Fitting an antibody to a strand surface of mixed chemistry

A surface made mostly of beta strands, where nonpolar side chains lie among acidic and basic ones, poses a double problem: a binder must cover the greasy patches without stranding the charges beside them. The target here, a transcriptional regulator from Ornithobacterium rhinotracheale (possibly just one domain of it), offers such a site to an antibody Fv. All structures and binding outcomes below are computed, not measured.

Target sequence: MKTITKQKSKFKVGERVLISPEVTHKENWIEGVVIDVEDNPFVGFVISAETKDENIYFEKEYLFKKINE

Starting Fv: VH: QVQLLESGAVLARPGTSVKISCKASGFTDTKDIMHWVKQRPGQGLEWIGGNDIGDGITMYDPKFQGRVTITADTSTSTVFMELSSLRSEDTAVYYCARLLRPPILYWGQGTLVTVSS VL: DIQMTQSPSSLSASVGDRVTITCKASQDIGVLLSWYQQKPEKAPKSLIYYADWLKDGVPSRFSGSGSGTDYTLTISSLQPEDFATYYCLQGYSEELTFGGGTKVEIK

Co-folded model of the target and the binder:
């Protein structure tokens, strides 16, 4: 049995992020706070982020970006 | 409207036990933690422990481990904290508090426990 | 364990003053930091969460800042009802870790 080296997400809990319009259906990227990072064995990293209007978006990692990109 | 209602003030003797309750109403989230927080007169806020209402797992600050028991009755939405072997430094107000999303604590009114020497 | 160091422990101020209170976390907690206000014989009341998101109904003279390990609560123009003790709270772990508190008193 082979030990698999665990990859880390580029995001971490407590980080501010921008959430893609593809997810939120808004015109622009909007700010959220990462509240969970799940290493899903079937789809890879799934990020949960909360926005100030109290919505939570949980999507694949590529739908989020760092604030200073 | 969310409310946490605690049981009434207690006057106790050293070496005895006290059990206080915290009844939740108006909460719609079933997966959160009911916390207990101690505050001695004129002092800061000190976490005692908590009970995850969803899975029943209980956690304690090491300072209180062995003297505190936190239990829950989900049918009545009530959480209990029992503190044993009471000492004079246990004289304090004990708050229940529930952390919701967004991460805001909602607090009970506090229960004064006075341990007479 | 995460430790929260809050300063100052007390301060004296006049109505209209700008008040600044700081908290420092022993490790990076991102923006997972909240601020609470407590008046004598009352339960604490939430002011700010996620470091700088003002809770609905809290006056706009309250603001927060910080990320990582260093956080600040600011009251831009102190009002009579703001004389209270203030606590920060880390939101990174499931256990609650409060700062030691800052008592804001009338000068």
């Amino acid at each position: 049995m082979k030990t698999i080296t665990k990859q880390k997400s580029k995001f971490k809990v407590g980080e501010r992020v921008l959430i893609s319009p593809e997810v939120t259906h808004k015109e622009n990227w909007i700010e959220g706070v990462v509240i969970d990072v799940e290493d899903n064995p079937f789809v890879g990293f799934v990020i949960s982020a909360e926005t100030k209007d109290e919505n939570i978006y949980f999507e694949k990692e590529y739908l989020f970006k760092k604030i200073n990109e | 409207q969310v409310q946490l209602l605690e049981s009434g003030a207690v006057l106790a003797r050293p070496g005895t036990s006290v059990k206080i309750s915290c009844k939740a109403s108006g909460f719609t989230d079933t997966k959160d933690i009911m916390h207990w927080v101690k505050q001695r007169p004129g002092q800061g806020l000190e976490w005692i422990g908590g009970n995850d209402i969803g899975d029943g797992i209980t956690m304690y600050d090491p300072k209180f481990q062995g003297r505190v028991t936190i239990t829950a009755d989900t049918s009545t939405s009530t959480v209990f904290m029992e503190l044993s072997s009471l000492r004079s430094e246990d004289t304090a107000v004990y708050y229940c508090a529930r952390l919701l999303r967004p991460p805001i604590l909602y607090w009970g009114q506090g229960t004064l426990v006075t341990v007479s020497s | 364990d995460i430790q929260m160091t809050q300063s100052p422990s007390s301060l004296s101020a006049s109505v209209g003053d700008r008040v600044t209170i700081t908290c420092k976390a022993s490790q990076d907690i991102g923006v997972l930091l909240s601020w609470y206000q407590q008046k004598p014989e009352k339960a604490p009341k939430s002011l700010i969460y996620y470091a700088d998101w003002l809770k609905d109904g809290v006056p706009s003279r309250f603001s927060g800042s910080g990320s990582g390990t260093d956080y600040t609560l600011t009251i831009s123009s102190l009002q009579p009802e703001d004389f209270a003790t203030y606590y920060c709270l880390q939101g990174y772990s499931e256990e609650l870790t409060f700062g030691g508190g800052t008592k804001v008193e009338i000068k």

Numbering runs sequentially along each chain and follows no antibody scheme. Binder positions are labelled heavy-chain or light-chain, and all other residues are the target's.

Round 1 changes heavy-chain Pro103 to Ile and light-chain Asp28 to Thr in the starting design. The proline, in CDR-H3, grazes target Glu50, while the aspartate, in CDR-L1, forms a salt bridge with Lys12. On the matter of this pair, predicted binding suffers. Neither new residue keeps a steady contact, and heavy-chain Pro102 leaves Glu54. Neutral threonine cannot replace an ion pair, which may explain part of the loss. The starting design stays.

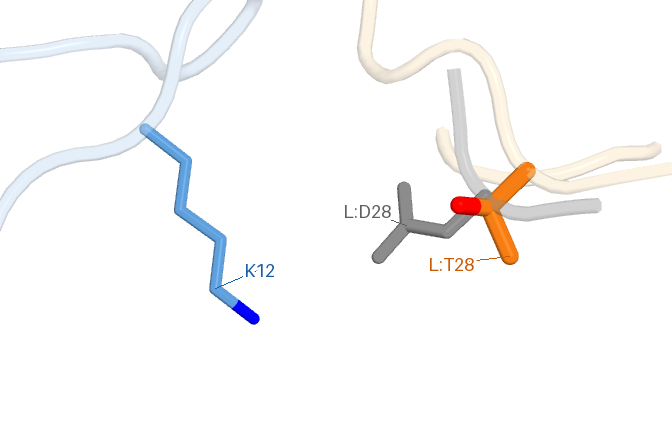
Light-chain Asp28 to Thr near target Lys12, with the old side chain gray, the new one orange and target residues blue, as in all close-ups. Dashes in these pictures mark polar contacts in a single prediction; some don't hold up in repeat predictions, and the text doesn't count them.

Round 2 changes heavy-chain Pro102 to Arg, heavy-chain Pro103 to His and light-chain Leu32 to Val. The prolines rest on Glu54 and brush Glu50, respectively, and the leucine covers Val13 and Gly14. Following these substitutions, modelled binding is enhanced. The arginine lies against Val13 and Ile35 and hydrogen bonds to the Ile35 backbone, the histidine hydrogen bonds to Glu50, and the valine only skims Gly14. Heavy-chain Leu100 also settles onto Glu50, Glu54 and Ile56. Replacing rigid prolines with hydrogen-bond donors plausibly lets CDR-H3 fit more closely, though no single substitution can be credited. All three are carried forward.

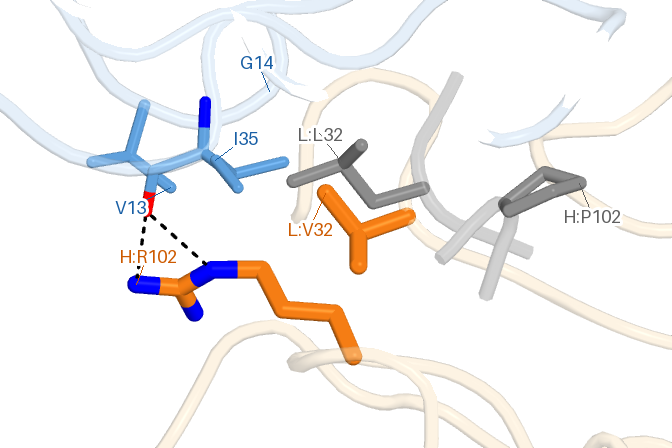
Heavy-chain Pro102 to Arg and light-chain Leu32 to Val near target Val13, Gly14 and Ile35, with the old binder laid onto the new pose.

Round 3 changes heavy-chain Arg102 to Val and light-chain Ala51 to Val. The arginine spans Val13 and Ile35, and the alanine, in CDR-L2, is at the fringe of Arg16. Carrying both valines, the Fv is predicted to be a much weaker binder than the best design so far. Heavy-chain Val102 finds no lasting contact, light-chain Val51 remains marginal, and several neighbors lose packing. Valine suits a nonpolar patch chemically but is probably too short to reach this one. Neither is kept.

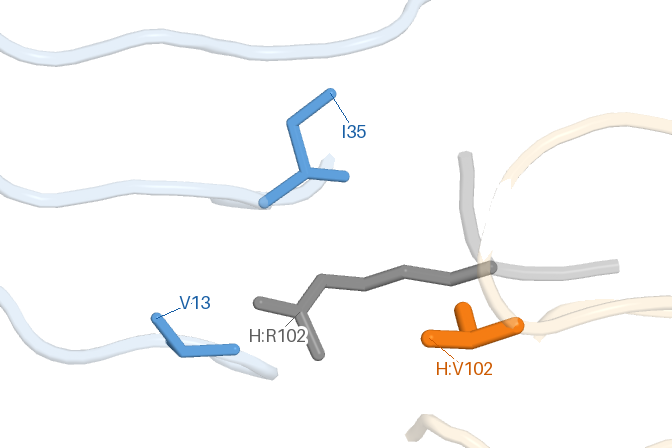
Heavy-chain Arg102 to Val beside target Val13 and Ile35.

Round 4 changes heavy-chain Leu100 to Arg, light-chain Val31 to Pro and light-chain Tyr50 to Asp. The leucine touches Glu50, Glu54 and Ile56. The valine rests on Arg16 and Val33 and pairs backbone to backbone with Gly14. The tyrosine contacts Val33 and Ile35, hydrogen bonds to Glu50 and makes a backbone hydrogen bond to Arg16. In summary, the prediction is a large setback, and the set is discarded. No reliable binding arrangement emerges, so explanations are tentative: proline has no backbone NH to donate, and aspartate would bring negative charge toward Glu50.

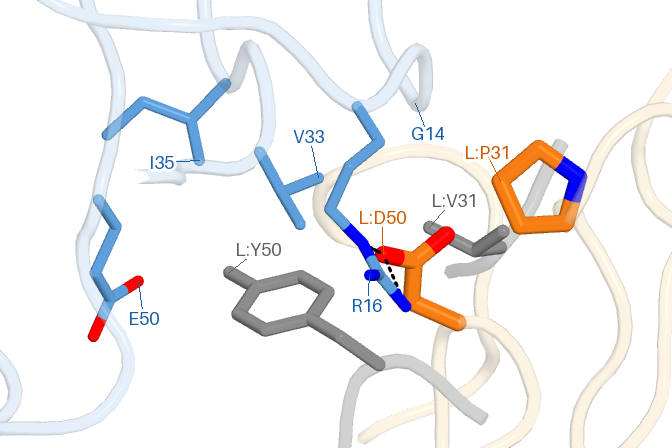
Light-chain Tyr50 to Asp and Val31 to Pro with target Gly14, Arg16, Val33, Ile35 and Glu50.

Round 5 changes light-chain Val31 to Asn, Ala51 to Leu and Asp52 to Met. All three adjoin target Arg16: the valine packs against it, the alanine grazes it and the aspartate forms a salt bridge. In simulations of the complex, this variant binds far less favorably than the best design so far. It cannot be placed with confidence. Methionine removes a countercharge for Arg16, and asparagine is a poorer cover for Val33, either of which could contribute. The variant is dropped.

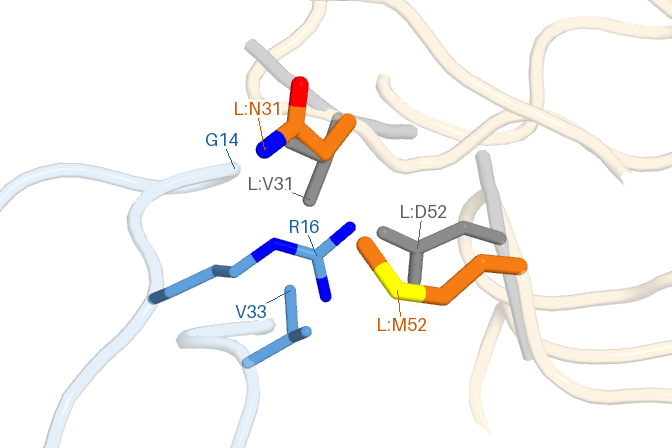
Light-chain Val31 to Asn and Asp52 to Met near target Gly14, Arg16 and Val33, with the variant laid onto the earlier pose.

Round 6 changes heavy-chain Leu100 to Val and Arg102 to Tyr, residues that cover the Glu50, Glu54 and Ile56 cluster and the Val13 and Ile35 patch, respectively. The predicted grip on the target loosens sharply. Tyrosine reproduces the arginine's contacts, hydrogen bond included, but valine loses hold of the target. Heavy-chain His103 gives up Glu50, while heavy-chain Arg101 gains a salt bridge to it. The shortened leucine is a reasonable suspect, though not an isolated one. Both are set aside.

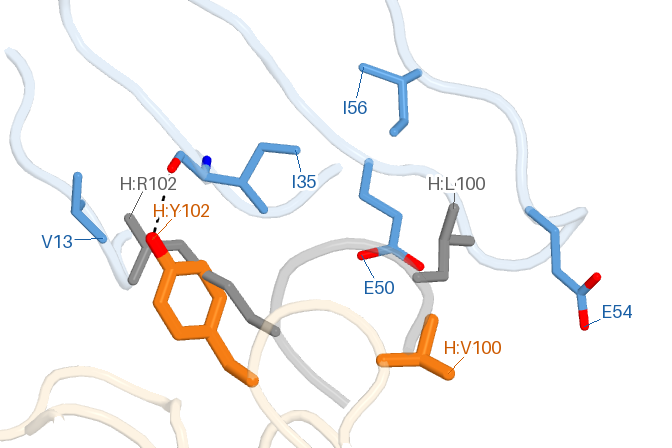
Heavy-chain Arg102 to Tyr and Leu100 to Val with target Val13, Ile35, Glu50, Glu54 and Ile56.

Round 7 changes heavy-chain Arg101 to Ser and light-chain Tyr49 to Asp. The arginine lies on Ile35 and Ile56, and the tyrosine, a framework residue, hydrogen bonds to Glu54 and the Lys52 backbone. With this pair, computed binding improves. Serine keeps Ile35 and adds a hydrogen bond to Glu50, perhaps because a small hydroxyl fits well there. Yet the aspartate sits near the like charge of Glu54, and some neighboring packing on Ile35 and Ile56 disappears, so the contacts do not fully explain the gain. Both substitutions join the best design so far.

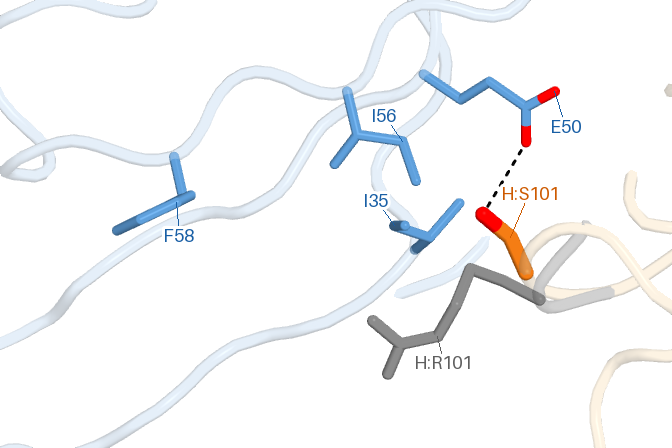
Heavy-chain Arg101 to Ser with target Ile35, Glu50, Ile56 and Phe58.

Round 8 changes heavy-chain His103 to Met and light-chain Tyr50 to Thr. Both original residues hydrogen bond to target Glu50, and the tyrosine also covers Val33. Following the exchange, predicted binding is greatly reduced, with no trustworthy model of the complex. Methionine has no side-chain donor and threonine lacks tyrosine's reach, so the carboxylate probably loses partners on both chains. Neither substitution is retained.

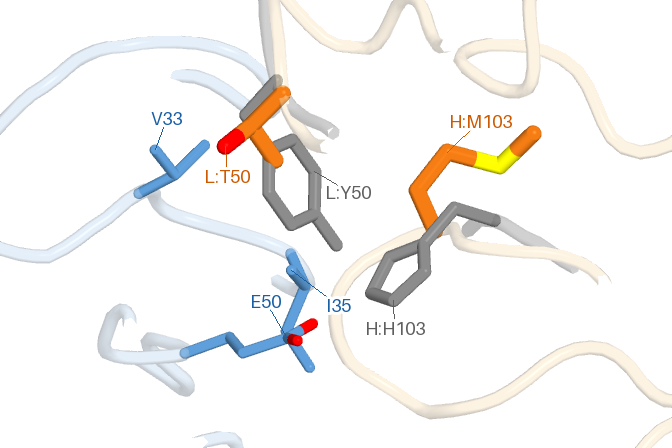
Light-chain Tyr50 to Thr and heavy-chain His103 to Met near target Val33, Ile35 and Glu50, with the variant laid onto the earlier pose.

Round 9 changes heavy-chain Leu100 to Pro, light-chain Gly30 to His and light-chain Lys55 to Arg. The leucine rests on Glu50 and Glu54, the glycine skims Gly14, and the lysine forms a salt bridge with Glu54. So altered, the Fv is expected to be a far weaker binder than the best design so far. Its placement is uncertain, but proline could distort CDR-H3, and histidine could crowd the loop around Gly14. All three are discarded.

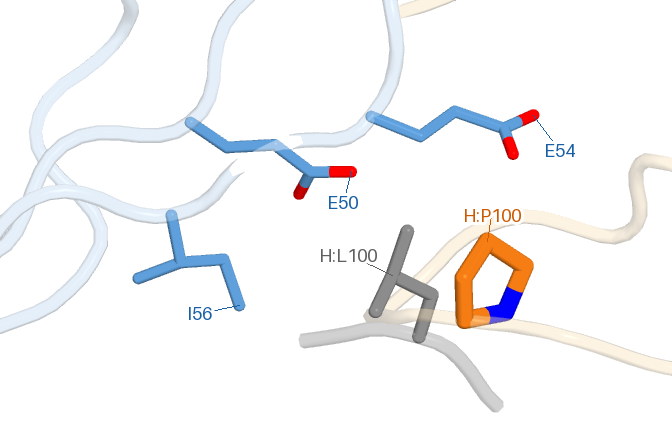
Heavy-chain Leu100 to Pro with target Glu50, Glu54 and Ile56.

Round 10 changes light-chain Ile29 to Ser and Gly30 to Asn, both in only glancing contact with target Gly14. The predicted result is a major setback, without a dependable docking arrangement. Such faint contacts cannot explain it. The original residues may instead shape CDR-L1 so that light-chain Val31 meets the target backbone, and they stay in place.

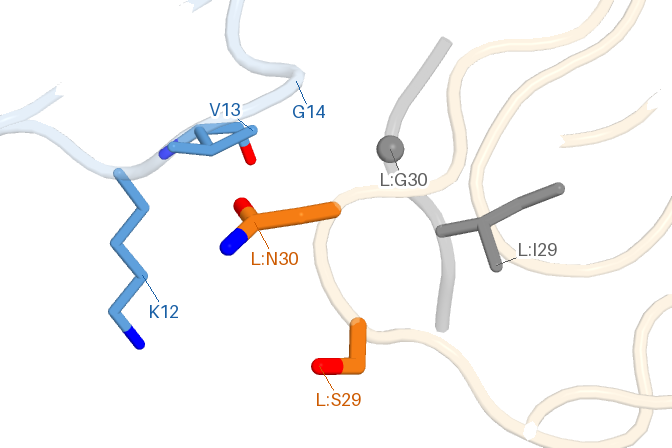
Light-chain Gly30 to Asn and Ile29 to Ser near target Lys12, Val13 and Gly14, with the variant laid onto the earlier pose.

Round 11 changes light-chain Tyr50 to Lys and Tyr92 to Phe. The first tyrosine engages Arg16, Val33 and Glu50, and the second, in CDR-L3, leans on Val13. In simulation, this variant binds much less favorably than the best design so far. Phenylalanine keeps Val13, and lysine keeps Arg16 and Val33 while forming a salt bridge with Glu50. However, heavy-chain Leu100 and His103 lose their contacts, and light-chain Asp49 ends up near Glu50. The new ion pair apparently fails to repay the disruption around it, and the pair is dropped.

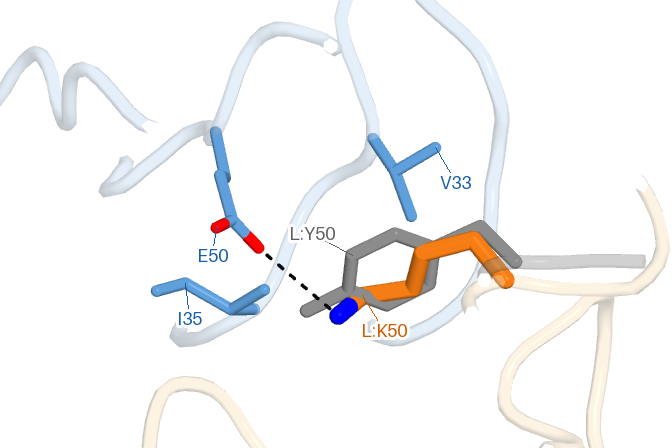
Light-chain Tyr50 to Lys with target Val33, Ile35 and Glu50.

Round 12 changes heavy-chain His103 to Asn and light-chain Trp53 to Glu. The histidine bonds to Glu50, while the tryptophan spreads over Gly32, Val33, Glu50, Thr51 and Lys52. The modelled grip loosens greatly, and no convincing complex forms. Glutamate would replace a broad ring with a negative charge close to Glu50, a likely liability, although the asparagine may share the blame. Neither is adopted.

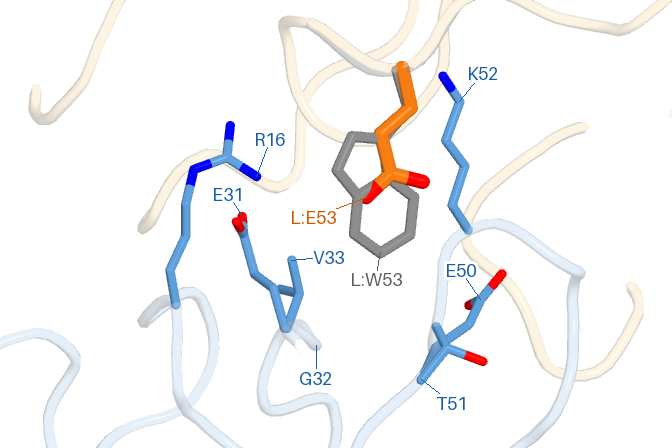
Light-chain Trp53 to Glu near target Arg16, Glu31, Gly32, Val33, Glu50, Thr51 and Lys52, with the variant laid onto the earlier pose.

Round 13 changes heavy-chain Arg102 to Thr and His103 to Ser, the residues that bond to the Ile35 backbone and to Glu50, respectively. With these substitutions, predicted binding suffers badly. Threonine retains only packing on Ile35, serine makes no stable contact, and heavy-chain Leu100 and Ser101 lose packing too. Both replacements can donate hydrogen bonds but seem too short to deliver them. They are not kept.

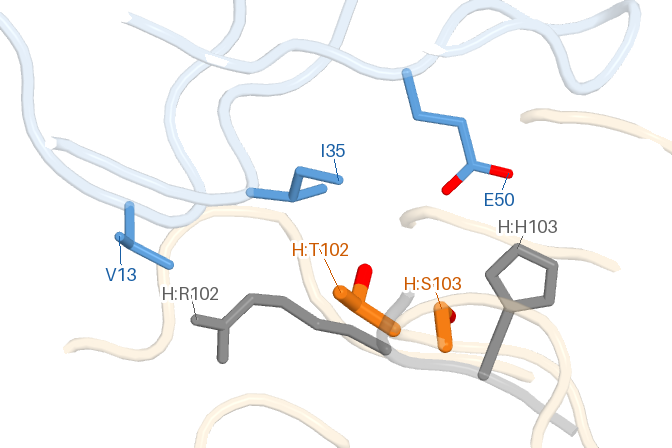
Heavy-chain Arg102 to Thr and His103 to Ser with target Val13, Ile35 and Glu50.

Round 14 changes heavy-chain Ser101 to Arg and His103 to Ser. Both current residues hydrogen bond to Glu50, and the serine also touches Ile35. Following this change, computed binding is reduced. Arginine packs against Ile35, Glu50 and Ile56, forms a salt bridge with Glu50 and bonds to the Glu54 backbone. Meanwhile the new serine makes no steady contact, heavy-chain Leu100 leaves both glutamates, and heavy-chain Arg102 leaves Val13. One well-connected residue seemingly cannot offset losses along the loop, so the best design so far stands.

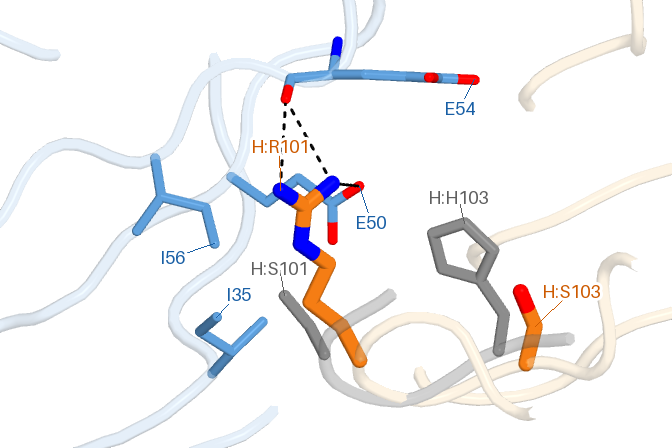
Heavy-chain Ser101 to Arg and His103 to Ser with target Ile35, Glu50, Glu54 and Ile56.

Round 15 changes light-chain Asp52 to Glu and Trp53 to Lys. The aspartate pairs with Arg16, and the tryptophan covers Val33 and its surroundings. Carrying these substitutions, the Fv is predicted to be a much weaker binder, with no well-defined position on the target. Since both acidic and basic replacements for the tryptophan accompany large losses, its flat surface probably matters, though the longer glutamate might also misplace the salt bridge. Both are discarded.

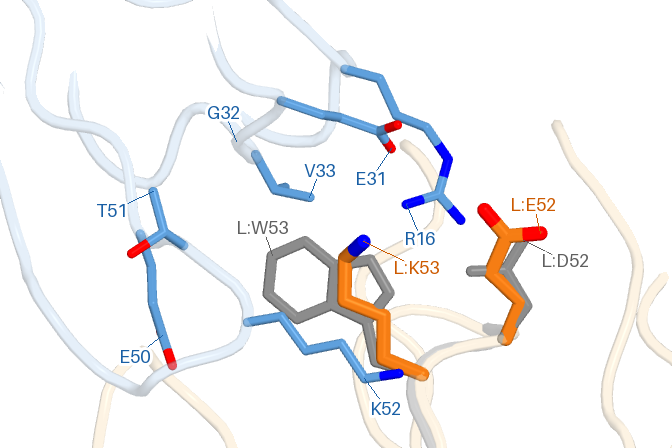
Light-chain Trp53 to Lys and Asp52 to Glu near target Arg16, Glu31, Gly32, Val33, Glu50, Thr51 and Lys52, with the variant laid onto the earlier pose.

Round 16 changes heavy-chain Arg102 to Tyr and light-chain Lys55 to Arg. The original residues hold the Val13 and Ile35 patch and pair with Glu54, respectively. In summary, the prediction is a setback. Both replacements preserve those interactions, and some packing is gained nearby, but light-chain Asp52 now approaches the like charge of Glu31. That repulsion may contribute, although the contacts offer no clear explanation. Neither substitution is carried forward.

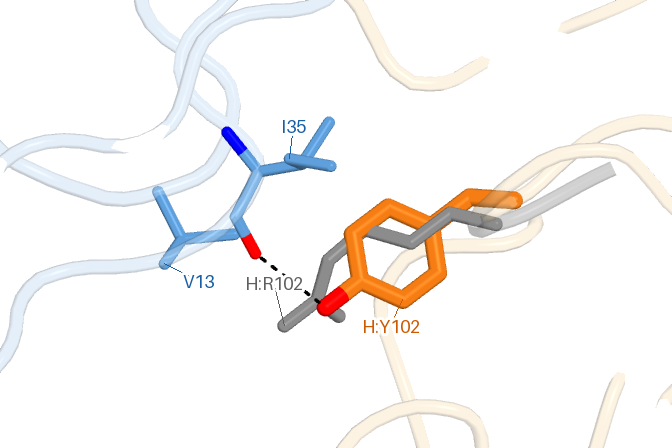
Heavy-chain Arg102 to Tyr beside target Val13 and Ile35.

The best design overall is the one from round 7, predicted to bind far better than the start through a confidently modelled interface. It carries heavy-chain Arg101 to Ser, Pro102 to Arg and Pro103 to His, together with light-chain Leu32 to Val and Tyr49 to Asp.

Final Fv: VH: QVQLLESGAVLARPGTSVKISCKASGFTDTKDIMHWVKQRPGQGLEWIGGNDIGDGITMYDPKFQGRVTITADTSTSTVFMELSSLRSEDTAVYYCARLLSRHILYWGQGTLVTVSS VL: DIQMTQSPSSLSASVGDRVTITCKASQDIGVVLSWYQQKPEKAPKSLIDYADWLKDGVPSRFSGSGSGTDYTLTISSLQPEDFATYYCLQGYSEELTFGGGTKVEIK

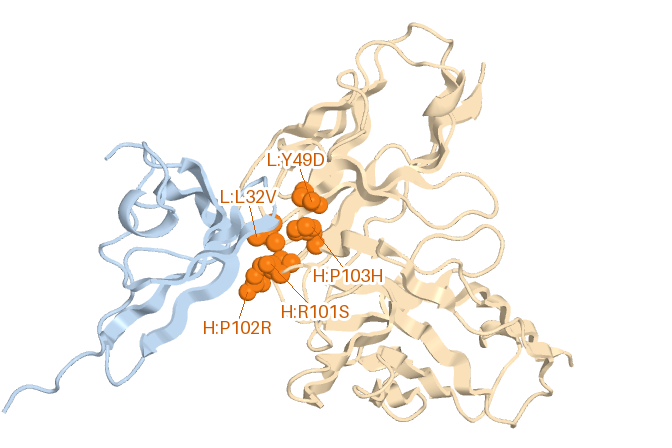
The whole final complex, with the target pale blue, the binder pale orange and the side chains that differ from the start as orange spheres.

Because substitutions come in groups, the lessons for individual positions are inferences. The predictions favor surrounding target Glu50 with hydrogen-bond donors, namely heavy-chain Ser101 and His103 and light-chain Tyr50, with heavy-chain Leu100 packed alongside. They favor a long side chain at heavy-chain 102, with arginine in the best design, to span Val13 and Ile35 and reach the Ile35 backbone. Around Val33 they favor the broad rings of light-chain Tyr50 and Trp53, together with light-chain Val31, whose backbone pairs with Gly14. Light-chain Asp52 and Lys55 supply countercharges for Arg16 and Glu54.

The predictions disfavor shortening heavy-chain 100, 102 or 103, trading the CDR-L2 rings for small or charged residues, and disturbing light-chain 29 to 31. They also caution against adding a salt bridge to Glu50 at the expense of the contacts around it.